Biochemist: The target is the serine/threonine-protein kinase RsbW from Puniceibacterium, with this sequence: MSDVPVFSHSLHATQDAVRATLVQAVAALSDTDISREQTGLTELVLAEVLNNIVEHAYAGRQDGQISLQVTRTGRMLRLDIRDQGTALLGERLPPARAVNLDVPRDELPEGGFGWYLIHRLAHQVEYRRSGADNHLAIRLDLDTLQ

The starting minibinder is: NEFAEFLLEFLRHNYKELKEILKKYPDNEEIKKLYKEIKEAVEAEEVDSADKLIMDFVKVLIRARELQ

Predicted structure:
């Protein structure tokens, strides 16, 4: 079964660029047989990943770049996100958050909730640090994404 | 467990957003039902349903963003 490109984009590591990229990704996904709910959940995963890179990997450096590729193989959606920012702590995937702290009323819990959503929604999440490059690969199984 | 307690604490801080959404969509029965379910779970400190309720809450937020 062949990989089908759905969407590919390079963006600067800014919140405005993330928002613009998410709009384009949603439009590309909407041109497929992926449901509106599946598209929304995919956008949520992408938003958490891209915002994490902006806020933590680049941490205010606005000259950073992020590469996003979305490909489809049958009922599997693959998200490949690359950057050259700071590696994840210990060069490992963060776990889903275990213990709460005080949470601002109008915000998601810091760091831990985003990774909870990624792990909860993804069929598989892989992270690799190679030299200066971060590569996050996420597979969403469209038959179980909900 | 600690993970379920983390999820319930998230709901406790955030479920009132559903009231704001209901001001815009006062006749949406799904949102009314979800608000009631989350409120009851938070007040009773019911940790076993937190994962399901969070996923339902997230899906409502996604749909609310897509409503005109």
């Amino acid at each position: 079964m062949s990989d089908v490109p759905v969407f590919s984009h390079s963006l600067h590591a800014t919140q405005d660029a993330v928002r613009a990229t998410l709009v384009q990704a949603v439009a590309a996904l909407s041109d497929t047989d992926i449901s509106r709910e599946q598209t929304g959940l995919t956008e949520l995963v992408l938003a958490e990943v891209l915002n994490n890179i902006v806020e933590h990997a680049y941490a205010g450096r606005q000259d950073g770049q992020i590469s996003l590729q979305v490909t489809r193989t049958g009922r599997m959606l693959r998200l490949d996100i690359r950057d050259q920012g700071t590696a994840l702590l210990g060069e490992r995937l963060p776990p889903a958050r275990a213990v709460n702290l005080d949470v601002p009323r109008d915000e998601l819990p810091e760091g831990g909730f985003g990774w909870y959503l990624i792990h909860r929604l993804a069929h598989q999440v892989e992270y690799r640090r190679s030299g200066a490059d971060n590569h996050l690969a996420i597979r969403l199984d469209l038959d179980t994404l909900q | 467990n600690e993970f379920a307690e983390f999820l319930l604490e998230f709901l406790r801080h955030n479920y009132k957003e559903l009231k704001e959404i209901l001001k815009k969509y006062p006749d949406n029965e799904e949102i009314k039902k979800l608000y009631k379910e989350i409120k009851e779970a938070v007040e009773a400190e019911e940790v076993d349903s937190a994962d399901k309720l969070i996923m339902d809450f997230v899906k409502v937020l996604i749909r609310a963003r897509e409503l005109q």

Structural biologist: Every structure and outcome here is a model's prediction about the interface, and none is a laboratory measurement.

Biochemist: The first round puts F10Y in the binder's first helix, and K59F and E66D in its third. What happens?

Structural biologist: Predicted affinity falls. Originally, binder F10 lies against target L108 and F113, while binder K59 and E66 form salt bridges with target E37 and R36. The substitutions add a hydroxyl at a greasy contact, remove one charge and shorten the reach of another. The variant cannot be placed reliably, so the cause is unclear, and we keep the starting design.

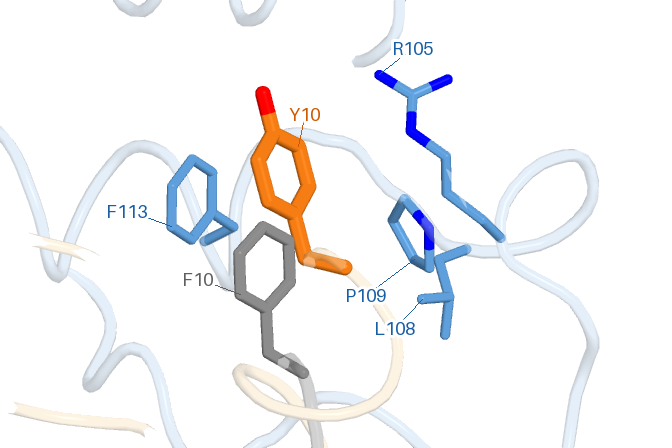
F10Y near target L108, P109 and F113, with the old side chain gray, the new one orange and target residues blue. Only one of the repeated predictions is pictured each time, with dashes for its possible hydrogen bonds; only those that persist from model to model count as bonds in the text.

Biochemist: What about R65I alone, in the third helix?

Structural biologist: Predicted affinity falls sharply. Binder R65 forms a salt bridge with E43 on a target helix, which a short, uncharged isoleucine cannot do. The model finds no convincing placement for the variant, but that lost pairing is a likely cause. Arginine stays.

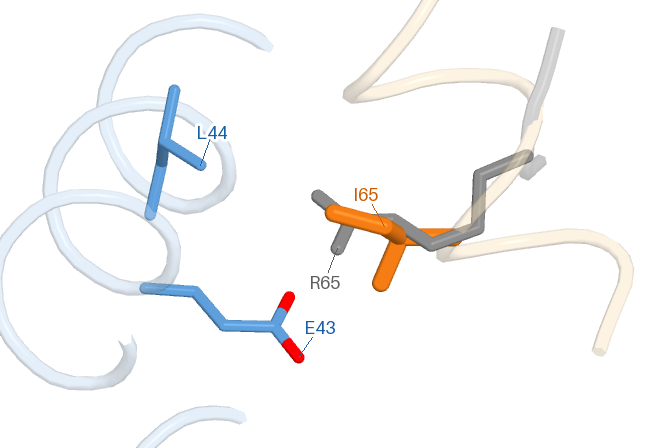
R65I beside target E43 and L44.

Biochemist: And E9Q in the first helix, with E66Q?

Structural biologist: Predicted affinity rises. Binder E9 has no consistent partner, whereas Q9 rests against target R105 and hydrogen-bonds to its backbone. Binder Q66 trades the salt bridge with target R36 for a similar backbone bond and side-chain contact. Glutamine keeps glutamate's length but can donate hydrogen bonds, which may suit both sites. The pair shares the credit, and this becomes the best design so far.

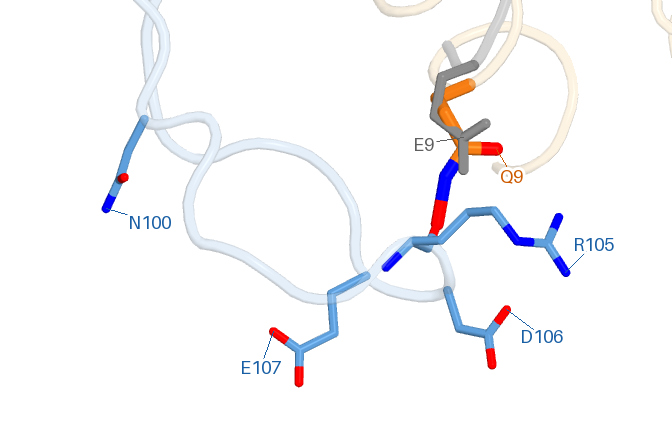
E9Q near target R105, D106 and E107.

Biochemist: From there, how do Q9D and K59Y fare?

Structural biologist: They bring a large fall in predicted affinity and are dropped. Aspartate is shorter than binder Q9 and lacks its amide for bonding to the target's R105 backbone. Tyrosine puts a bulky ring where binder K59 meets target E37 and Q146. Either could matter, and there is no trustworthy complex to inspect.

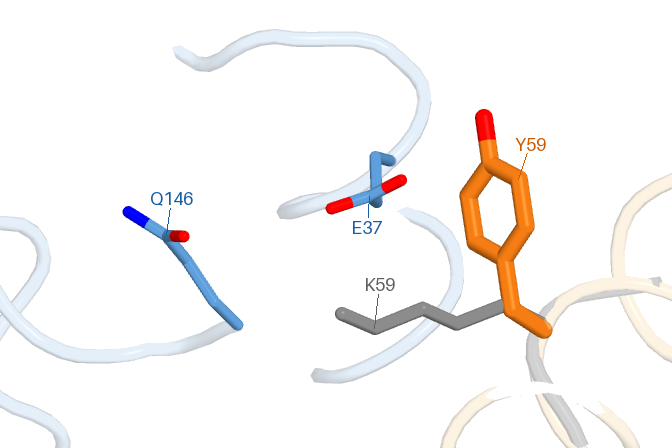
K59Y laid onto the earlier design's pose, with target E37 and Q146.

Biochemist: Suppose we take H13N in the first helix and R63N in the third.

Structural biologist: Predicted affinity falls steeply, so neither is kept. Binder H13 lies along target loop residues D106, E107 and L108, but the smaller asparagine reaches only L108. Binder R63 merely grazes target E37, and N63 loses even that. Reduced coverage of the loop is plausible, though the two changes are not separated.

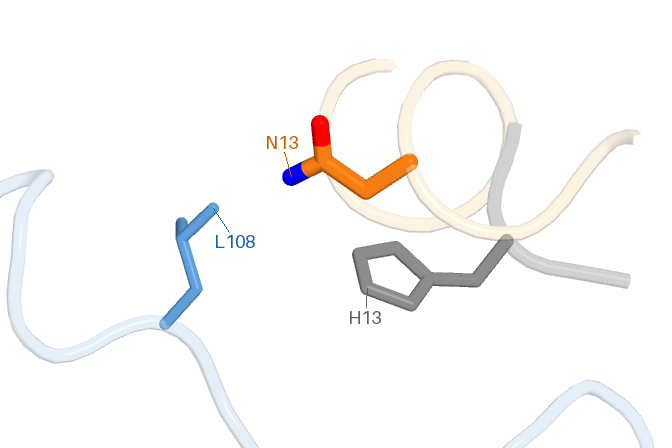
H13N beside target L108, with the old binder laid onto the new pose.

Biochemist: What does I62A do by itself, in the third helix?

Structural biologist: Predicted affinity falls, and isoleucine stays. Both side chains sit against G40 and L41 on a target helix, but alanine presumably fills less of the room beside the glycine. Binder K59 also loses target E37, and binder Q66 loses its backbone bond to target R36, so in this design isoleucine may help seat its neighbours.

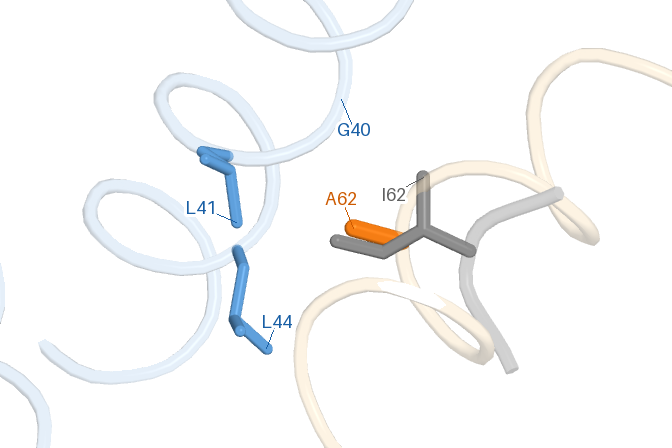
I62A facing target G40, L41 and L44.

Biochemist: How about F3Q and Q66G, at opposite ends of the chain?

Structural biologist: Predicted affinity falls a long way, and both are discarded. Binder F3 nestles against target A96, R97 and Y116, while polar Q3 only brushes R97 and A98. Glycine at binder position 66 gives up target R36 and generally destabilizes helices. The binder also moves, with its F6 leaving target P109 and F113.

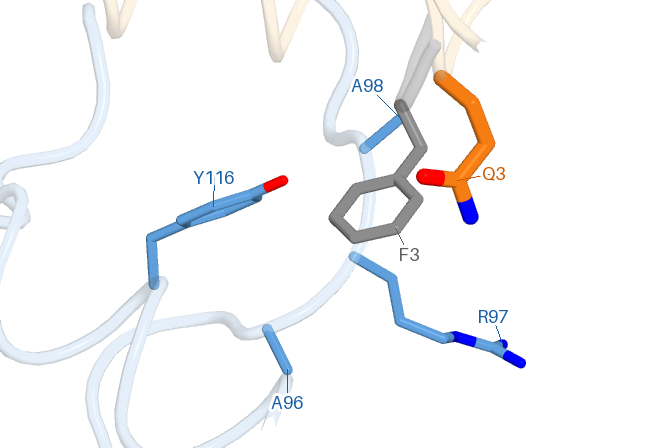
F3Q with target A96, R97, A98 and Y116.

Biochemist: And the neighbouring substitutions Q9R and F10M?

Structural biologist: Predicted affinity holds about level. Binder R9 bonds to the backbone of target V103 instead of R105. Binder M10 keeps the contact with target F113 and adds Y116, suggesting that a flexible nonpolar chain can serve there, at least in this pairing. Other contacts come and go, and the best design so far is unchanged.

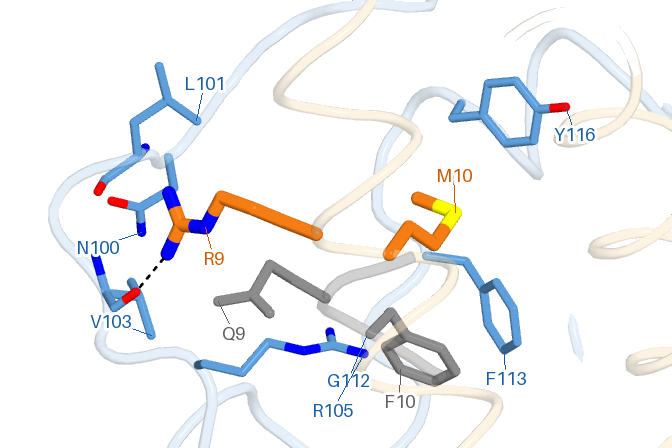
Q9R and F10M among target V103, R105, F113 and Y116.

Biochemist: What about F3M alone?

Structural biologist: Predicted affinity rises, and M3 is carried forward. Methionine touches the same target residues as phenylalanine, A96, R97 and Y116, so the contacts do not explain the gain. Perhaps a flexible nonpolar chain fits more comfortably between the target's loop and helix.

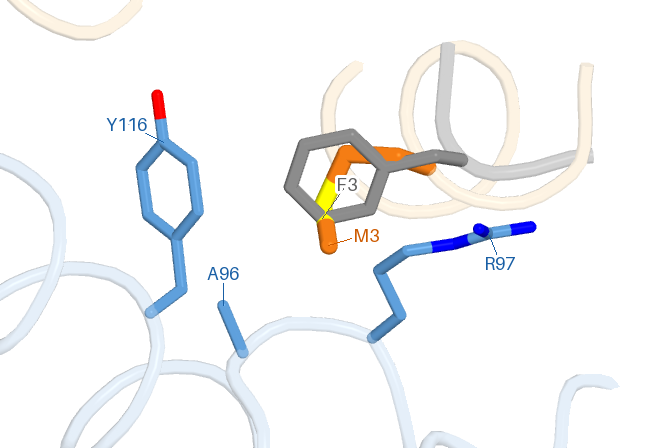
F3M against target A96, R97 and Y116.

Biochemist: One helical turn along, what does F6L do?

Structural biologist: It causes a large fall in predicted affinity and is not retained. Binder F6 spans target V99, L101, P109, G112 and F113, whereas leucine meets just F113 and Y116. In this arrangement, the broad ring seems to gather loop residues that the smaller side chain cannot reach.

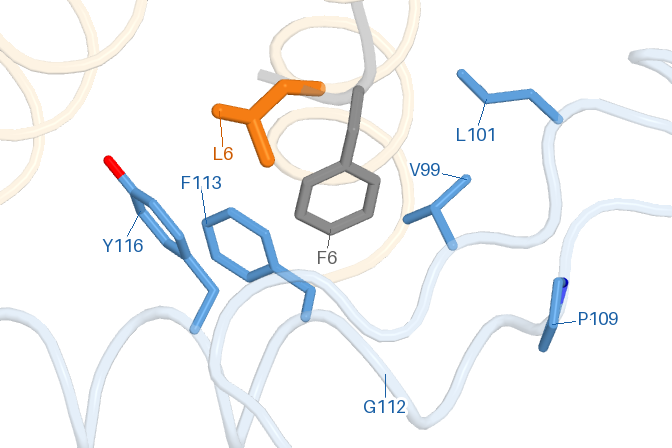
F6L among target V99, L101, P109, F113 and Y116.

Biochemist: And if F6L comes with F10Y?

Structural biologist: Again predicted affinity falls far below the best design so far. The binder slides, its L6 moving to target A96, R97 and A98, and its Y10 losing the F113 contact that phenylalanine makes. Since F6L is costly alone in this design, the tyrosine's share is unknown. Both phenylalanines stay.

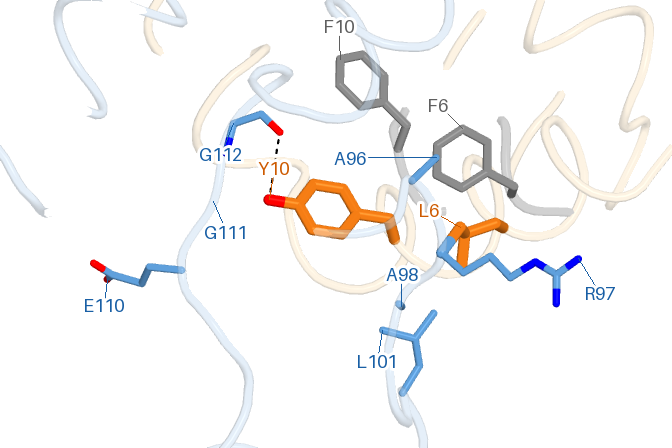
F6L and F10Y near target A96, R97 and A98, with the old binder laid onto the new pose.

Biochemist: Next come R12K in the first helix, with V58P and Q66G in the third.

Structural biologist: Predicted affinity falls heavily, with no dependable binding arrangement, and all are set aside. Lysine preserves the positive charge that binder R12 holds near target R105. Binder V58 only skims target L44 and L117, but proline there probably disrupts the helix, and glycine removes the side chain that meets target R36. Those two seem the likelier causes.

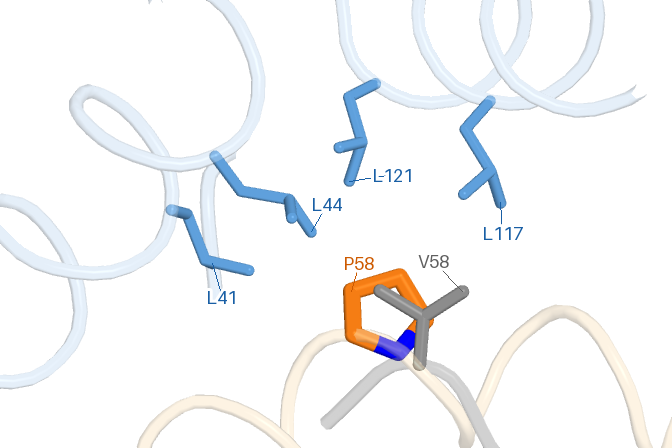
V58P near target L41, L44, L117 and L121.

Biochemist: What do L7A and F10Y give, both in the first helix?

Structural biologist: They give a steep fall in predicted affinity, so neither goes forward. Binder L7 leans on target Y116, which alanine fails to reach. Binder Y10 still meets target F113, but binder H13 loses target L108. Lost nonpolar contact and the added hydroxyl could each contribute.

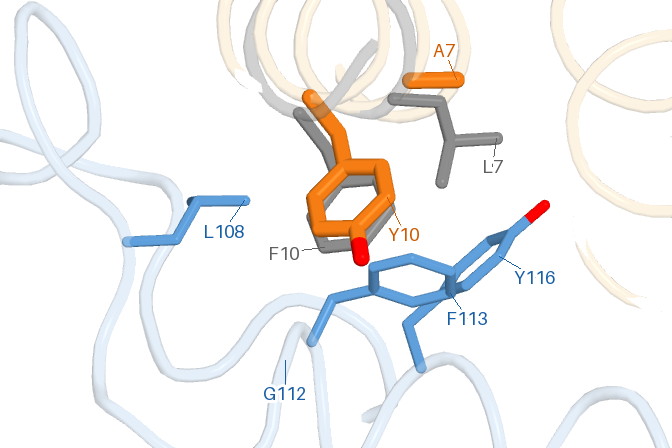
L7A and F10Y with target L108, F113 and Y116.

Biochemist: How does Q66N fare on its own?

Structural biologist: Predicted affinity falls markedly. Binder Q66 lies along target R36 and hydrogen-bonds to its backbone, while asparagine, one methylene shorter, hardly reaches it. Binder K59 gains a bond to target Q146, and binder R63 a salt bridge with target E37, without making up the loss. Length appears to matter as well as the amide, and glutamine stays.

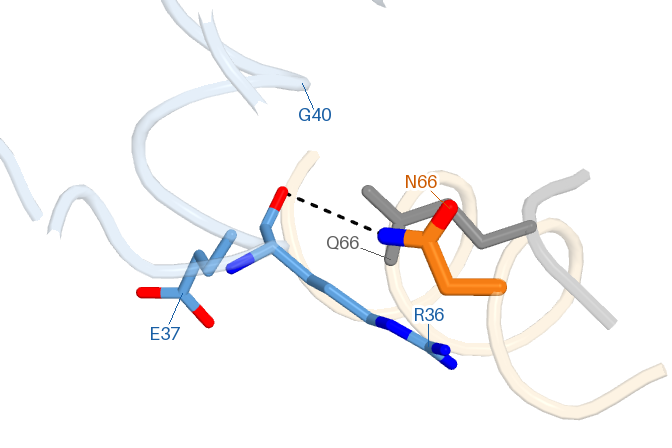
Q66N beside target R36, E37 and G40.

Biochemist: Take F10M and H13R, plus D51M in the third helix.

Structural biologist: Predicted affinity falls sharply, the model cannot settle on a complex, and none is kept. Binder D51 hydrogen-bonds to target Y116 and forms a salt bridge with R120, and methionine can replace neither interaction. Arginine also changes the shape and charge of binder H13, which meets target D106 and L108. M10 is tolerated against target F113 in the earlier pairing, so I suspect the other two more.

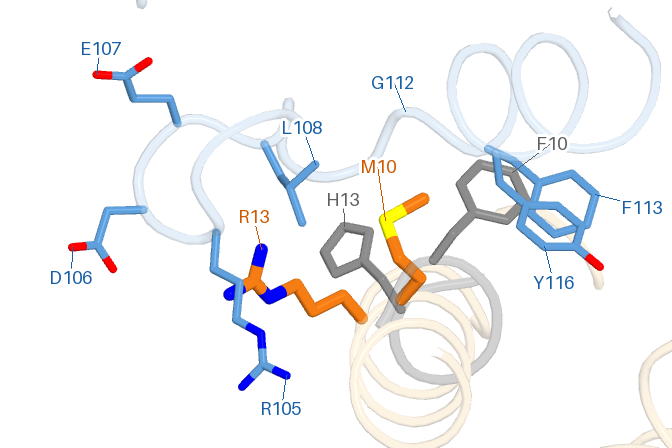
F10M and H13R near target D106, L108 and F113.

Biochemist: What about R12K and E17K in the first helix, with E30Y in the second?

Structural biologist: Predicted affinity rises, making this the best design so far. Binder E17 has no regular partner, but K17 forms a salt bridge with target loop residue E110. Binder K12 stays clear of target R105, possibly easing the repulsion felt by R12. Position 30 is away from the target before and after. The binder also resettles, its F10 gaining target P109 and L117 as its M3 leaves A96 and Y116. Better charge matching is plausible, but no single substitution can take the credit.

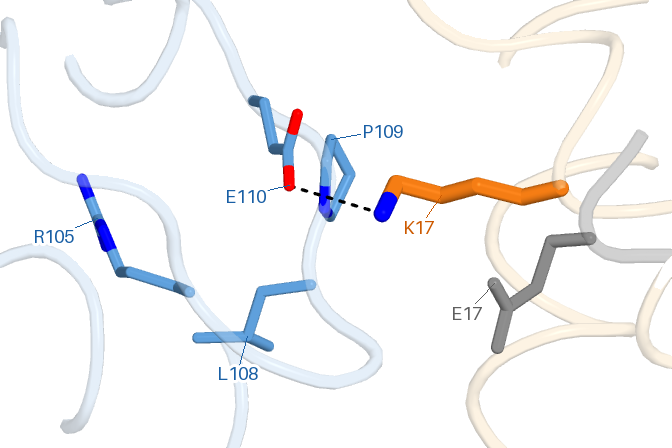
E17K near target R105, P109 and E110.

Biochemist: On that design, what do V58I and I62A do?

Structural biologist: Predicted affinity falls substantially, and both are left behind. Binder I58 presses against target F113 and L117, where valine makes only light contacts, and binder A62 adds target L44 to G40 and L41. But the binder is displaced, its F10 losing target P109 and L117 and its N14 losing P109. Local gains may come at the first helix's expense.

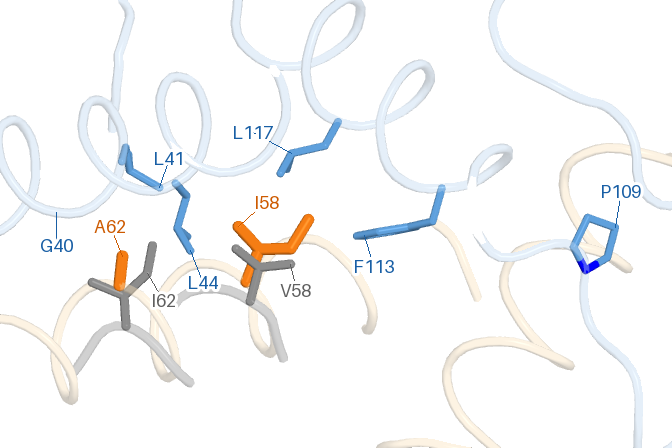
V58I and I62A with target G40, L41, L44, F113 and L117.

Biochemist: And F6L, L7A and I62A together?

Structural biologist: Predicted affinity is essentially unchanged, so the design stays as it is. Binder L6 keeps target R97 and Y116, exchanging V99 and F113 for A96. Binder A7 just grazes target Y116 and R120, and binder A62 retains only G40. Binder M3 picks up target Y116 and R120, which might compensate, but the contacts do not really explain it. The earlier penalties for shrinking these residues evidently depend on context.

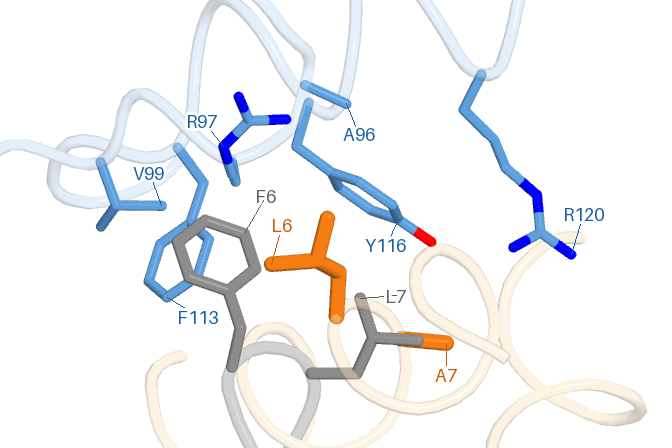
F6L and L7A among target A96, R97, F113, Y116 and R120.

Biochemist: What follows from E2R in the first helix, with D51P and V58Q?

Structural biologist: A large fall in predicted affinity follows, and none is adopted. Binder R2 loses the salt bridge that E2 makes with target R97. Binder P51 gives up target Y116 and R120 and turns up beside E37, reflecting a different binding orientation. Binder Q58 hydrogen-bonds to target E48 and the L44 backbone, but this apparently cannot offset the lost charge pairs and a proline in a helix.

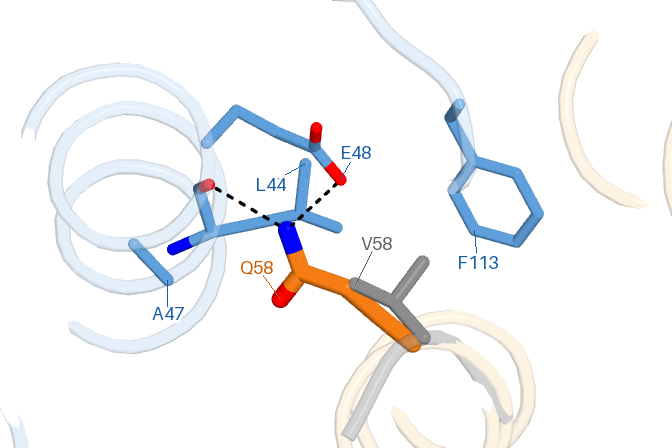
V58Q with target L44, E48 and F113, the old binder laid onto the new pose.

Biochemist: Which design comes out best overall?

Structural biologist: The one carrying F3M, E9Q, R12K, E17K, E30Y and E66Q. Its predicted affinity is far above the start, and its interface is modelled with confidence: NEMAEFLLQFLKHNYKKLKEILKKYPDNEYIKKLYKEIKEAVEAEEVDSADKLIMDFVKVLIRARQLQ

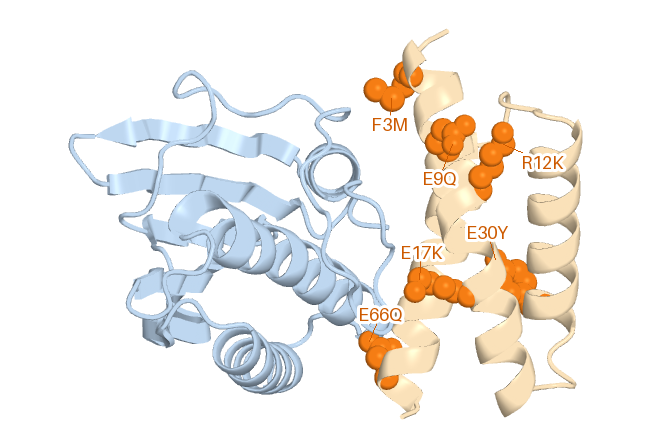
The whole final complex, with the target pale blue, the binder pale orange and side chains that differ from the start as orange spheres.

Biochemist: So what does this target want from a binder?

Structural biologist: The predictions favor a nonpolar face on the first and third helices, bordered by matched polar groups. Binder M3, F6, L7 and F10 cover target R97, V99, P109, F113, Y116 and L117, with methionine preferred to phenylalanine at position 3. Binder I54, M55 and I62 extend that face to target Y116, L121, G40 and L41. Large nonpolar residues are the safer choice at 6, 7 and 62, although one combination tolerates smaller ones.

At the edges, the clearest preferences are arginine at binder position 65, facing target E43 and E107, and glutamine at 66, long enough to reach the R36 backbone. With less direct evidence, the predictions favor acids at binder positions 2 and 51 for target R97 and R120, lysine at 17 and 59 for target E110 and E37, and histidine at 13 against the target's loop. They argue against removing those charges or shortening Q66. Tyrosine at 10, and proline or glycine in the third helix, also look best avoided, though these appear only alongside other substitutions.